Biochemist: One glutamate stands out on this target, sitting on a helix where both antibody chains reach it. The target is an HTH gntR-type domain-containing protein from Micromonosporaceae, and the binder is an antibody Fv.

Target sequence: MAKSKTQSLIDDISTQIASGRLKPGDRLPSTAELREQYGVSITVVRNAVQWLKAKGLVEGLSGVGVFVVEHGEPPSS

Starting design: VH: QVQLQQSGAELMKPGASVKISCKATGYDFIFSLLEWVKQRPGHGLEWIGEIDDENGETHYNEKFKGKATFTADKSSNTAYMQLSSLTSEDSAVYYCARRVYENGKRQTYWGQGTSVTVSS VL: DIKMTQSPSSMYASLGERVTITCKASQDISNLVNWFQQKPGKSPKTLIYRASNLEDGVPSRFSGSGSGQDYSLTISSLEYEDMGIYYCLQANYLPKTFGSGTKLEIK

This is the structural model for those sequences.
């Protein structure tokens, strides 16, 4: 089954958080790093990060970056 | 196995347009950006730009805006670059490239190159 | 545009020799440097991404290092098949920009 680029990026980052490869408090790679690593457009990166924020997996610190939430667990809906 | 197959060499007159294709095979579906690179003898490599064949988003090197136009047909896994108003400066080998990131590993696939020759 | 100053422009080296090629960016590019090999009449082959990561299938004698503005590609023990032209590319800023290349020949 083909996934969208956005969903694929979300799933990979979510898996890294769930497995502990990205730890609570870790900075996510920058937009440029994510775009280059995954071969995706800036729109894809923006949408994926926005989804991760909405699910409480990551949080932004204005002017600093995007970080894994200290609890490390996805919120229940 | 993944391959990028580019269309064949083109001999063109000044002022004409040419459309180069880049078809991905050996993949069920490719979502990575496709990038285009120009190589002229003695001038090294230049990044022309990129296209997201899923959503049509493009970014062009400013130097090539108005010269190059990217399109893609995701149903055939084929991307296209059209070069317009050809001059002798457009004579080059043009490469396409895609990145695959899977299972924590990255690999870049390059097309074989398409030679465009613009004669007077 | 980010200028990538690559050196040397050409070099001769012996089989088994350690070879180092450098690139300097005109500003900090946050380790987003790729390294490529191109043999005569062939497409480029990507060796290194994000300054130090080998792409799948690249021999372990290749390595990359650096940070900020200064980056290098190292071949730990030169083999005959390593002859060709090597390029760096910065990918932190658009447009992506290549170094001018280093021609590596075996003496």

How does the antibody meet that glutamate?

Structural biologist: Everything said here about structures and binding comes from computed predictions, not measurements. Antibody residues carry H: or L: for heavy or light, target residues have no prefix, and numbering is sequential along each chain.

The glutamate is Glu36, which forms salt bridges with H:Arg99, H:Arg106 and L:Lys96. Nearby, CDR-H1 lies along the Gly39 loop, while the acidic CDR-H2 meets Lys5, Ser41 and Thr43.

Biochemist: With the start as the current lead, how does H:Asp52Gln + H:Glu54Thr + L:Lys96Arg fare?

Structural biologist: It comes out behind in the prediction. H:Gln52 keeps the hydrogen bond to Ser41 but loses the salt bridge to Lys5, and H:Thr54 gives up the glutamate's hold on Ser4 and Lys5. L:Arg96, though still positive, no longer pairs with Glu36. The pose shifts, and L:Leu94 leaves Arg35. Lost charge pairing probably contributes.

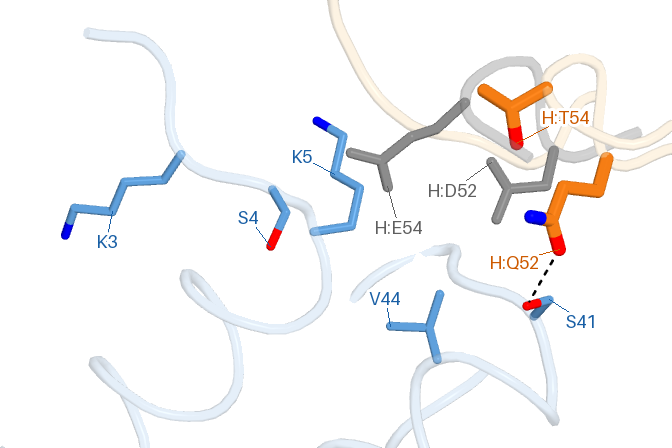
H:Asp52Gln + H:Glu54Thr near Ser4, Lys5 and Ser41, with old side chains gray, new ones orange and target residues blue. Here and below, any dashes link polar atoms that lie close in one sampled model; the text counts only contacts that most of the models share.

Biochemist: What about H:Ser32Arg + H:Glu54Leu?

Structural biologist: That variant scores far below the current lead, and the model cannot place it reliably. H:Ser32 only grazes Lys5 and Gly39, so arginine might crowd that spot and repel the lysine. Leucine, meanwhile, lacks the oxygens H:Glu54 offers to the Lys5 backbone.

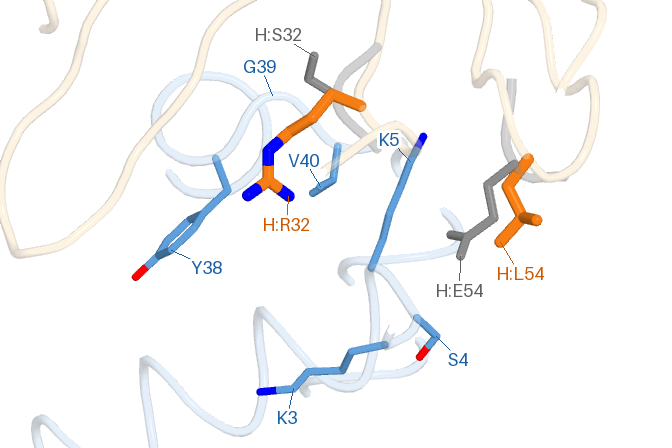
H:Ser32Arg + H:Glu54Leu beside Ser4, Lys5 and Gly39.

Biochemist: And H:Ser32Thr + H:Asp52Pro?

Structural biologist: By the model, it is much less likely to bind. No dependable complex emerges, so the explanation is inference: proline removes the carboxylate that engages Lys5 and Ser41 and may distort CDR-H2, while threonine adds a branch near Gly39.

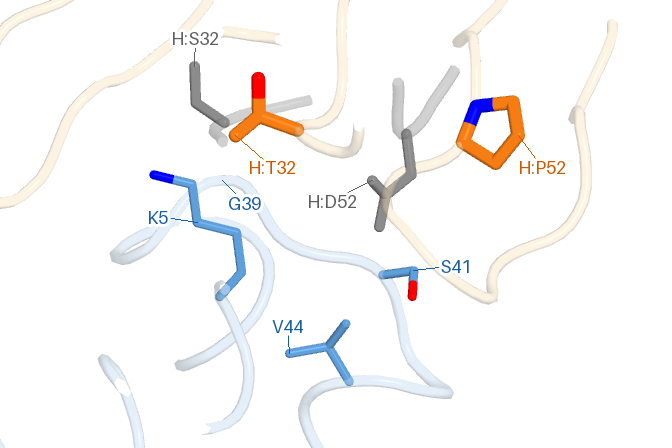
H:Ser32Thr + H:Asp52Pro with Lys5, Gly39 and Ser41.

Biochemist: What happens with H:Phe31Trp + H:Leu33Pro?

Structural biologist: It falls far behind, again with its placement uncertain. In the current lead, the H:Phe31 backbone hydrogen-bonds to Lys5, and H:Leu33 pairs backbone to backbone with Gly39 while resting against Val40 and Ser41. Proline has no amide hydrogen and restricts the main chain, so it may break that pairing. The bulkier tryptophan could contribute too.

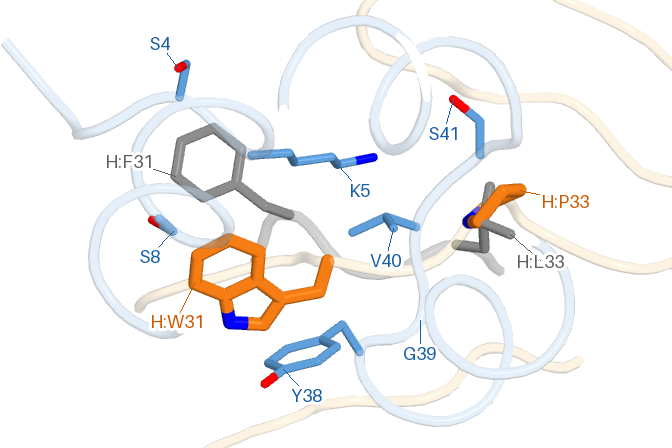
H:Phe31Trp + H:Leu33Pro near Lys5, Gly39, Val40 and Ser41.

Biochemist: How does H:Asp52Glu + H:Asn103Asp compare?

Structural biologist: It is a poorer predicted binder. H:Glu52 still touches Ser41 but loses both the hydrogen bond there and the salt bridge to Lys5. Position H:103 has no consistent contact either way. L:Tyr49 gains contact with Gln37, but H:Glu54 no longer lies against Lys5, nor L:Leu94 against Arg35. Length seems to matter at H:52, even with the charge preserved.

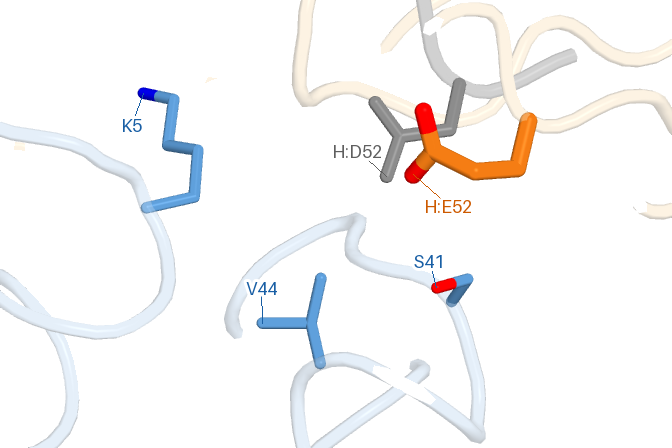
H:Asp52Glu beside Lys5, Ser41 and Val44.

Biochemist: What does H:Arg106Thr + H:Thr108Arg do?

Structural biologist: It comes out ahead in the prediction and becomes the current lead. H:Arg106 bonds to the side chain and backbone of Glu36, whereas threonine hydrogen-bonds to the Gln37 backbone. Position H:108, previously without a stable contact, now supplies the salt bridge to Glu36. L:Arg50 loses its hydrogen bond to Gln37, but the arrangement may suit this helix better by dividing the work between a short polar residue and a long charged one.

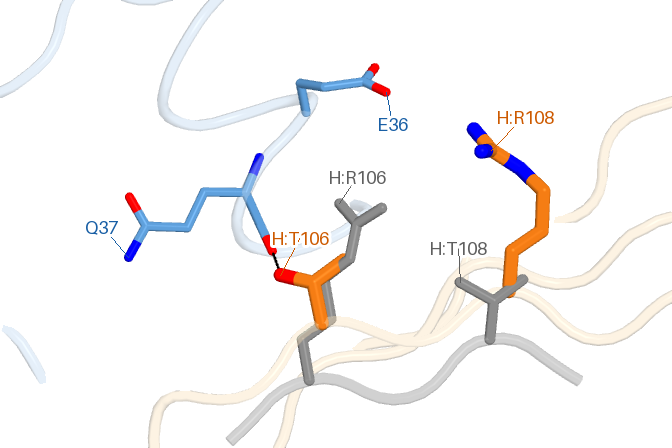
H:Arg106Thr + H:Thr108Arg with Glu36 and Gln37.

Biochemist: From there, what about H:Ile30Lys + H:Glu54Asp + H:Arg99Lys?

Structural biologist: This variant scores below the current lead. Position H:30 trades contact with Lys5 for Ser8. The shorter H:Asp54 still touches Lys5 but loses Ser4 and the hydrogen bond to the Lys5 backbone. H:Lys99 retains arginine's interactions with Glu36, so the contacts suggest the cost lies around Lys5.

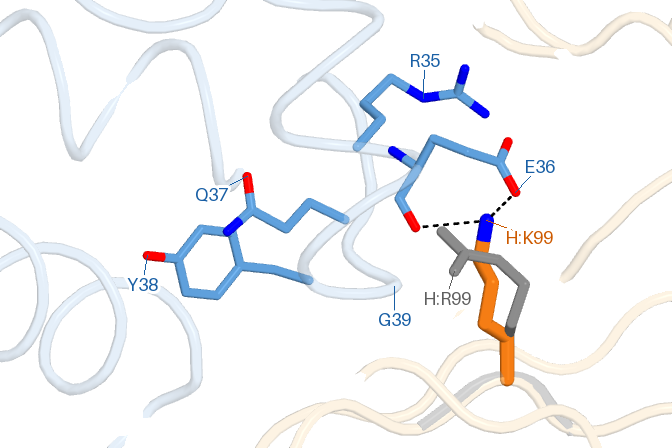
H:Arg99Lys near Glu36, Gln37 and Gly39.

Biochemist: And H:Phe31Leu + H:Leu33Phe?

Structural biologist: It is a much poorer predicted binder. In the current lead, H:Phe31 nestles among Ser8, Leu9, Tyr38 and Val40, whereas leucine merely brushes Lys5. H:Phe33 keeps the backbone bond to Gly39 and the contacts with Gly39 and Val40. Losing the ring from that largely hydrophobic patch is the likelier cause, although neither mutation appears alone.

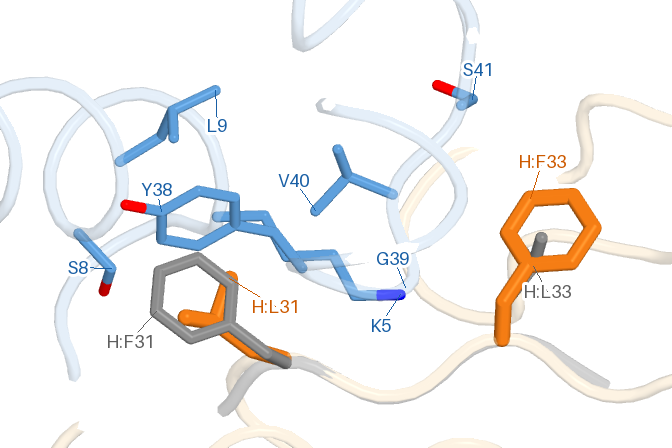
H:Phe31Leu + H:Leu33Phe with Ser8, Leu9, Tyr38, Gly39 and Val40.

Biochemist: Where does H:Arg99Leu + L:Glu55Ala + L:Asn92Glu land?

Structural biologist: It scores above the current lead, so all three mutations carry forward. H:Leu99 gives up arginine's salt bridge and backbone hydrogen bond with Glu36, and sits against Glu36 and Gly39. With H:Arg108 and L:Lys96 already serving that glutamate, a compact nonpolar residue may fit better than another positive charge. Position L:55 makes no lasting contact and L:92 only skims Ala32, before and after, so contacts do not explain any part they play.

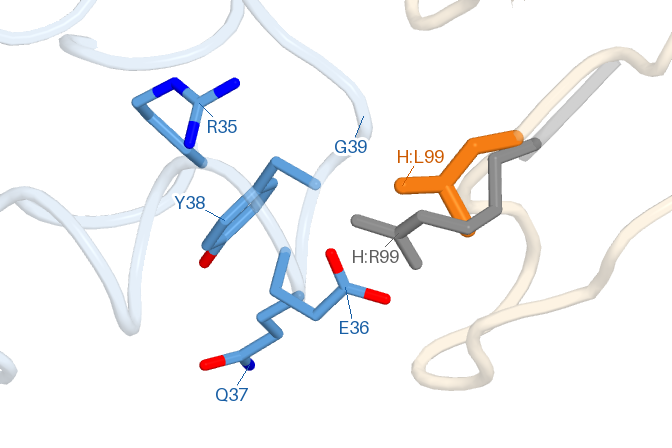
H:Arg99Leu beside Glu36, Tyr38 and Gly39.

Biochemist: What about H:Leu99Arg + H:Thr106Arg?

Structural biologist: The prediction puts it far behind. H:Arg99 regains the Glu36 salt bridge and bonds to the Arg35 backbone. H:Arg106 touches Gln37 but lacks threonine's bond to its backbone, and L:Arg50 loses contact with Gln37. Both arginines occur in the starting design, but alongside H:Arg108 they may concentrate too much bulk and charge.

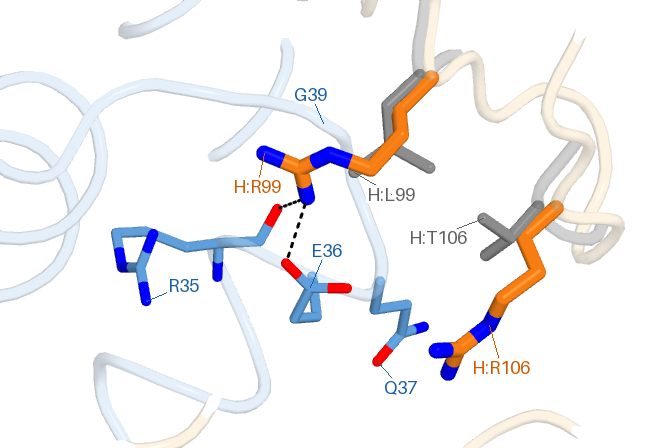
H:Leu99Arg + H:Thr106Arg near Arg35, Glu36 and Gln37.

Biochemist: And H:Leu99Phe + H:Thr106Arg?

Structural biologist: That also scores far below the current lead. Phenylalanine meets Glu36 and Gly39 as leucine does, while H:Arg106 bonds to the backbone of Glu36 instead of Gln37. L:Arg50 again leaves Gln37, and H:Ile30 leaves Lys5. The shared H:Thr106Arg is a suspect, but both variants also enlarge H:99.

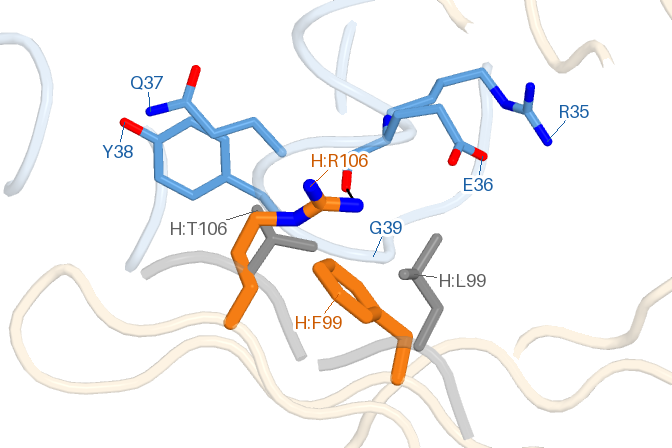
H:Leu99Phe + H:Thr106Arg with Glu36, Gln37 and Gly39.

Biochemist: How does H:Glu57Leu + H:Arg108Tyr + L:Leu32Phe fare?

Structural biologist: The model finds it far less likely to bind and gives no trustworthy arrangement. The mutations remove the carboxylate that hydrogen-bonds to Ser41 and Thr43, take a positive partner from Glu36, and enlarge a leucine lying against Ala32, Glu33 and Glu36. Any of these could matter.

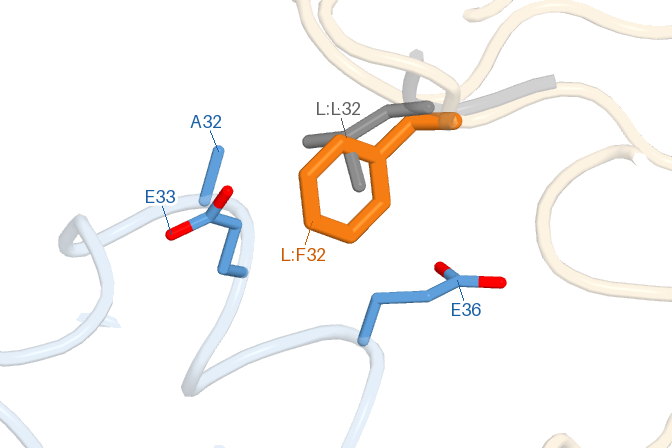
L:Leu32Phe beside Ala32, Glu33 and Glu36.

Biochemist: What happens with H:Thr106Arg + H:Arg108Thr + L:Glu92Asn?

Structural biologist: It comes out behind the current lead. The Glu36 salt bridge moves from H:108 back to H:106, which bonds to the backbone of Glu36 rather than Gln37. Position L:92 still just grazes Ala32. New hydrogen bonds join H:Tyr101 to Asp12 and L:Arg50 to Gln37, and H:Leu99 reaches Tyr38, but H:Phe31 loses Ser8, Leu9 and Tyr38. The gains apparently do not cover the losses.

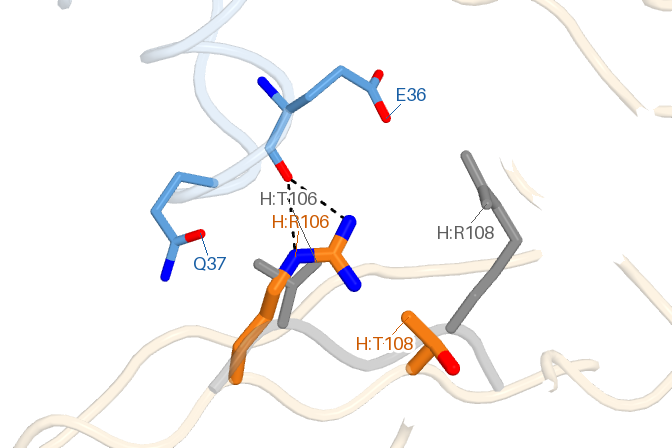
H:Thr106Arg + H:Arg108Thr near Glu36 and Gln37.

Biochemist: And H:Asp53Ser + L:Leu94Pro?

Structural biologist: This is a far poorer predicted binder. Serine forfeits the aspartate's salt bridge to Lys5, and proline hardly reaches Arg35, where leucine rests. H:Ile30 also loses Lys5, and H:Phe31 loses Ser8 and Leu9, although H:Tyr101 gains a hydrogen bond to Asp12. The variant seems to loosen separate parts of the interface at once.

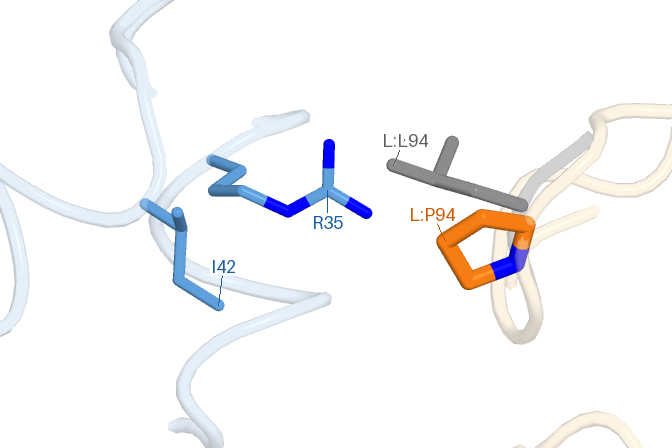
L:Leu94Pro with Arg35 and Ile42.

Biochemist: How does H:Leu34Val + H:Val100Thr compare?

Structural biologist: It is a better predicted binder and becomes the current lead. Neither residue at H:34 holds a target contact, and H:100 only brushes Gln37 and Tyr38 either way. H:Ile30 even loses its contact with Lys5. The contacts do not explain the gain, though a subtle change in loop support is possible.

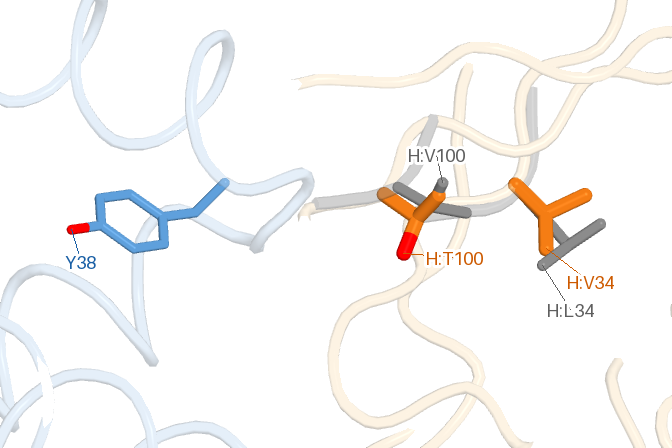
H:Leu34Val + H:Val100Thr shown with Tyr38.

Biochemist: Which design is best overall?

Structural biologist: That last variant, which comes out far ahead of the start in the prediction and has a confidently modelled interface. It carries H:Leu34Val + H:Arg99Leu + H:Val100Thr + H:Arg106Thr + H:Thr108Arg + L:Glu55Ala + L:Asn92Glu.

Final design: VH: QVQLQQSGAELMKPGASVKISCKATGYDFIFSLVEWVKQRPGHGLEWIGEIDDENGETHYNEKFKGKATFTADKSSNTAYMQLSSLTSEDSAVYYCARLTYENGKTQRYWGQGTSVTVSS VL: DIKMTQSPSSMYASLGERVTITCKASQDISNLVNWFQQKPGKSPKTLIYRASNLADGVPSRFSGSGSGQDYSLTISSLEYEDMGIYYCLQAEYLPKTFGSGTKLEIK

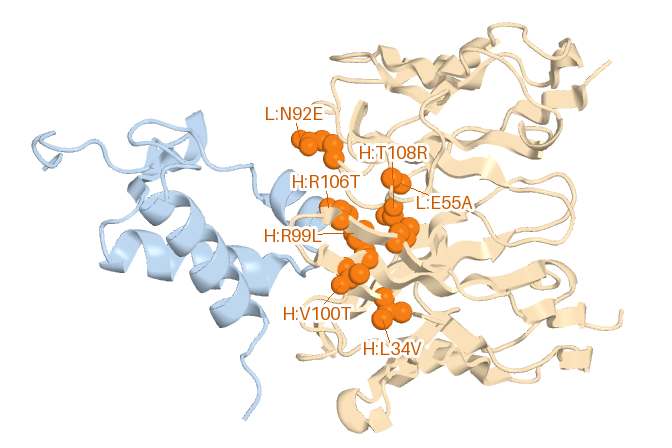
The whole final complex, with the target pale blue, the binder pale orange and side chains that differ from the start as orange spheres.

Biochemist: So what does this target want from a binder?

Structural biologist: Because the mutations come in groups, individual preferences remain inferences. Around Lys5, Ser41 and Thr43, the predictions favor acids of particular lengths: aspartate at H:52 and H:53, glutamate at H:54 and H:57. They favor a phenyl ring at H:31 against Leu9, Tyr38 and Val40, a small H:Ser32, and an H:33 backbone free to pair with Gly39.

Along the helix, they favor positive partners for Glu36 at H:108 and L:96, a moderate-sized hydrophobic residue at H:99, and a short polar H:Thr106 for the Gln37 backbone. H:Glu50 and L:Leu94 attend to Arg35, and H:Tyr101 covers Gln37 and Tyr38.

The predictions argue against neutralizing or resizing the CDR-H2 acids, putting proline at contact positions, and crowding H:99 and H:106 with large side chains, even when that adds a salt bridge to Glu36.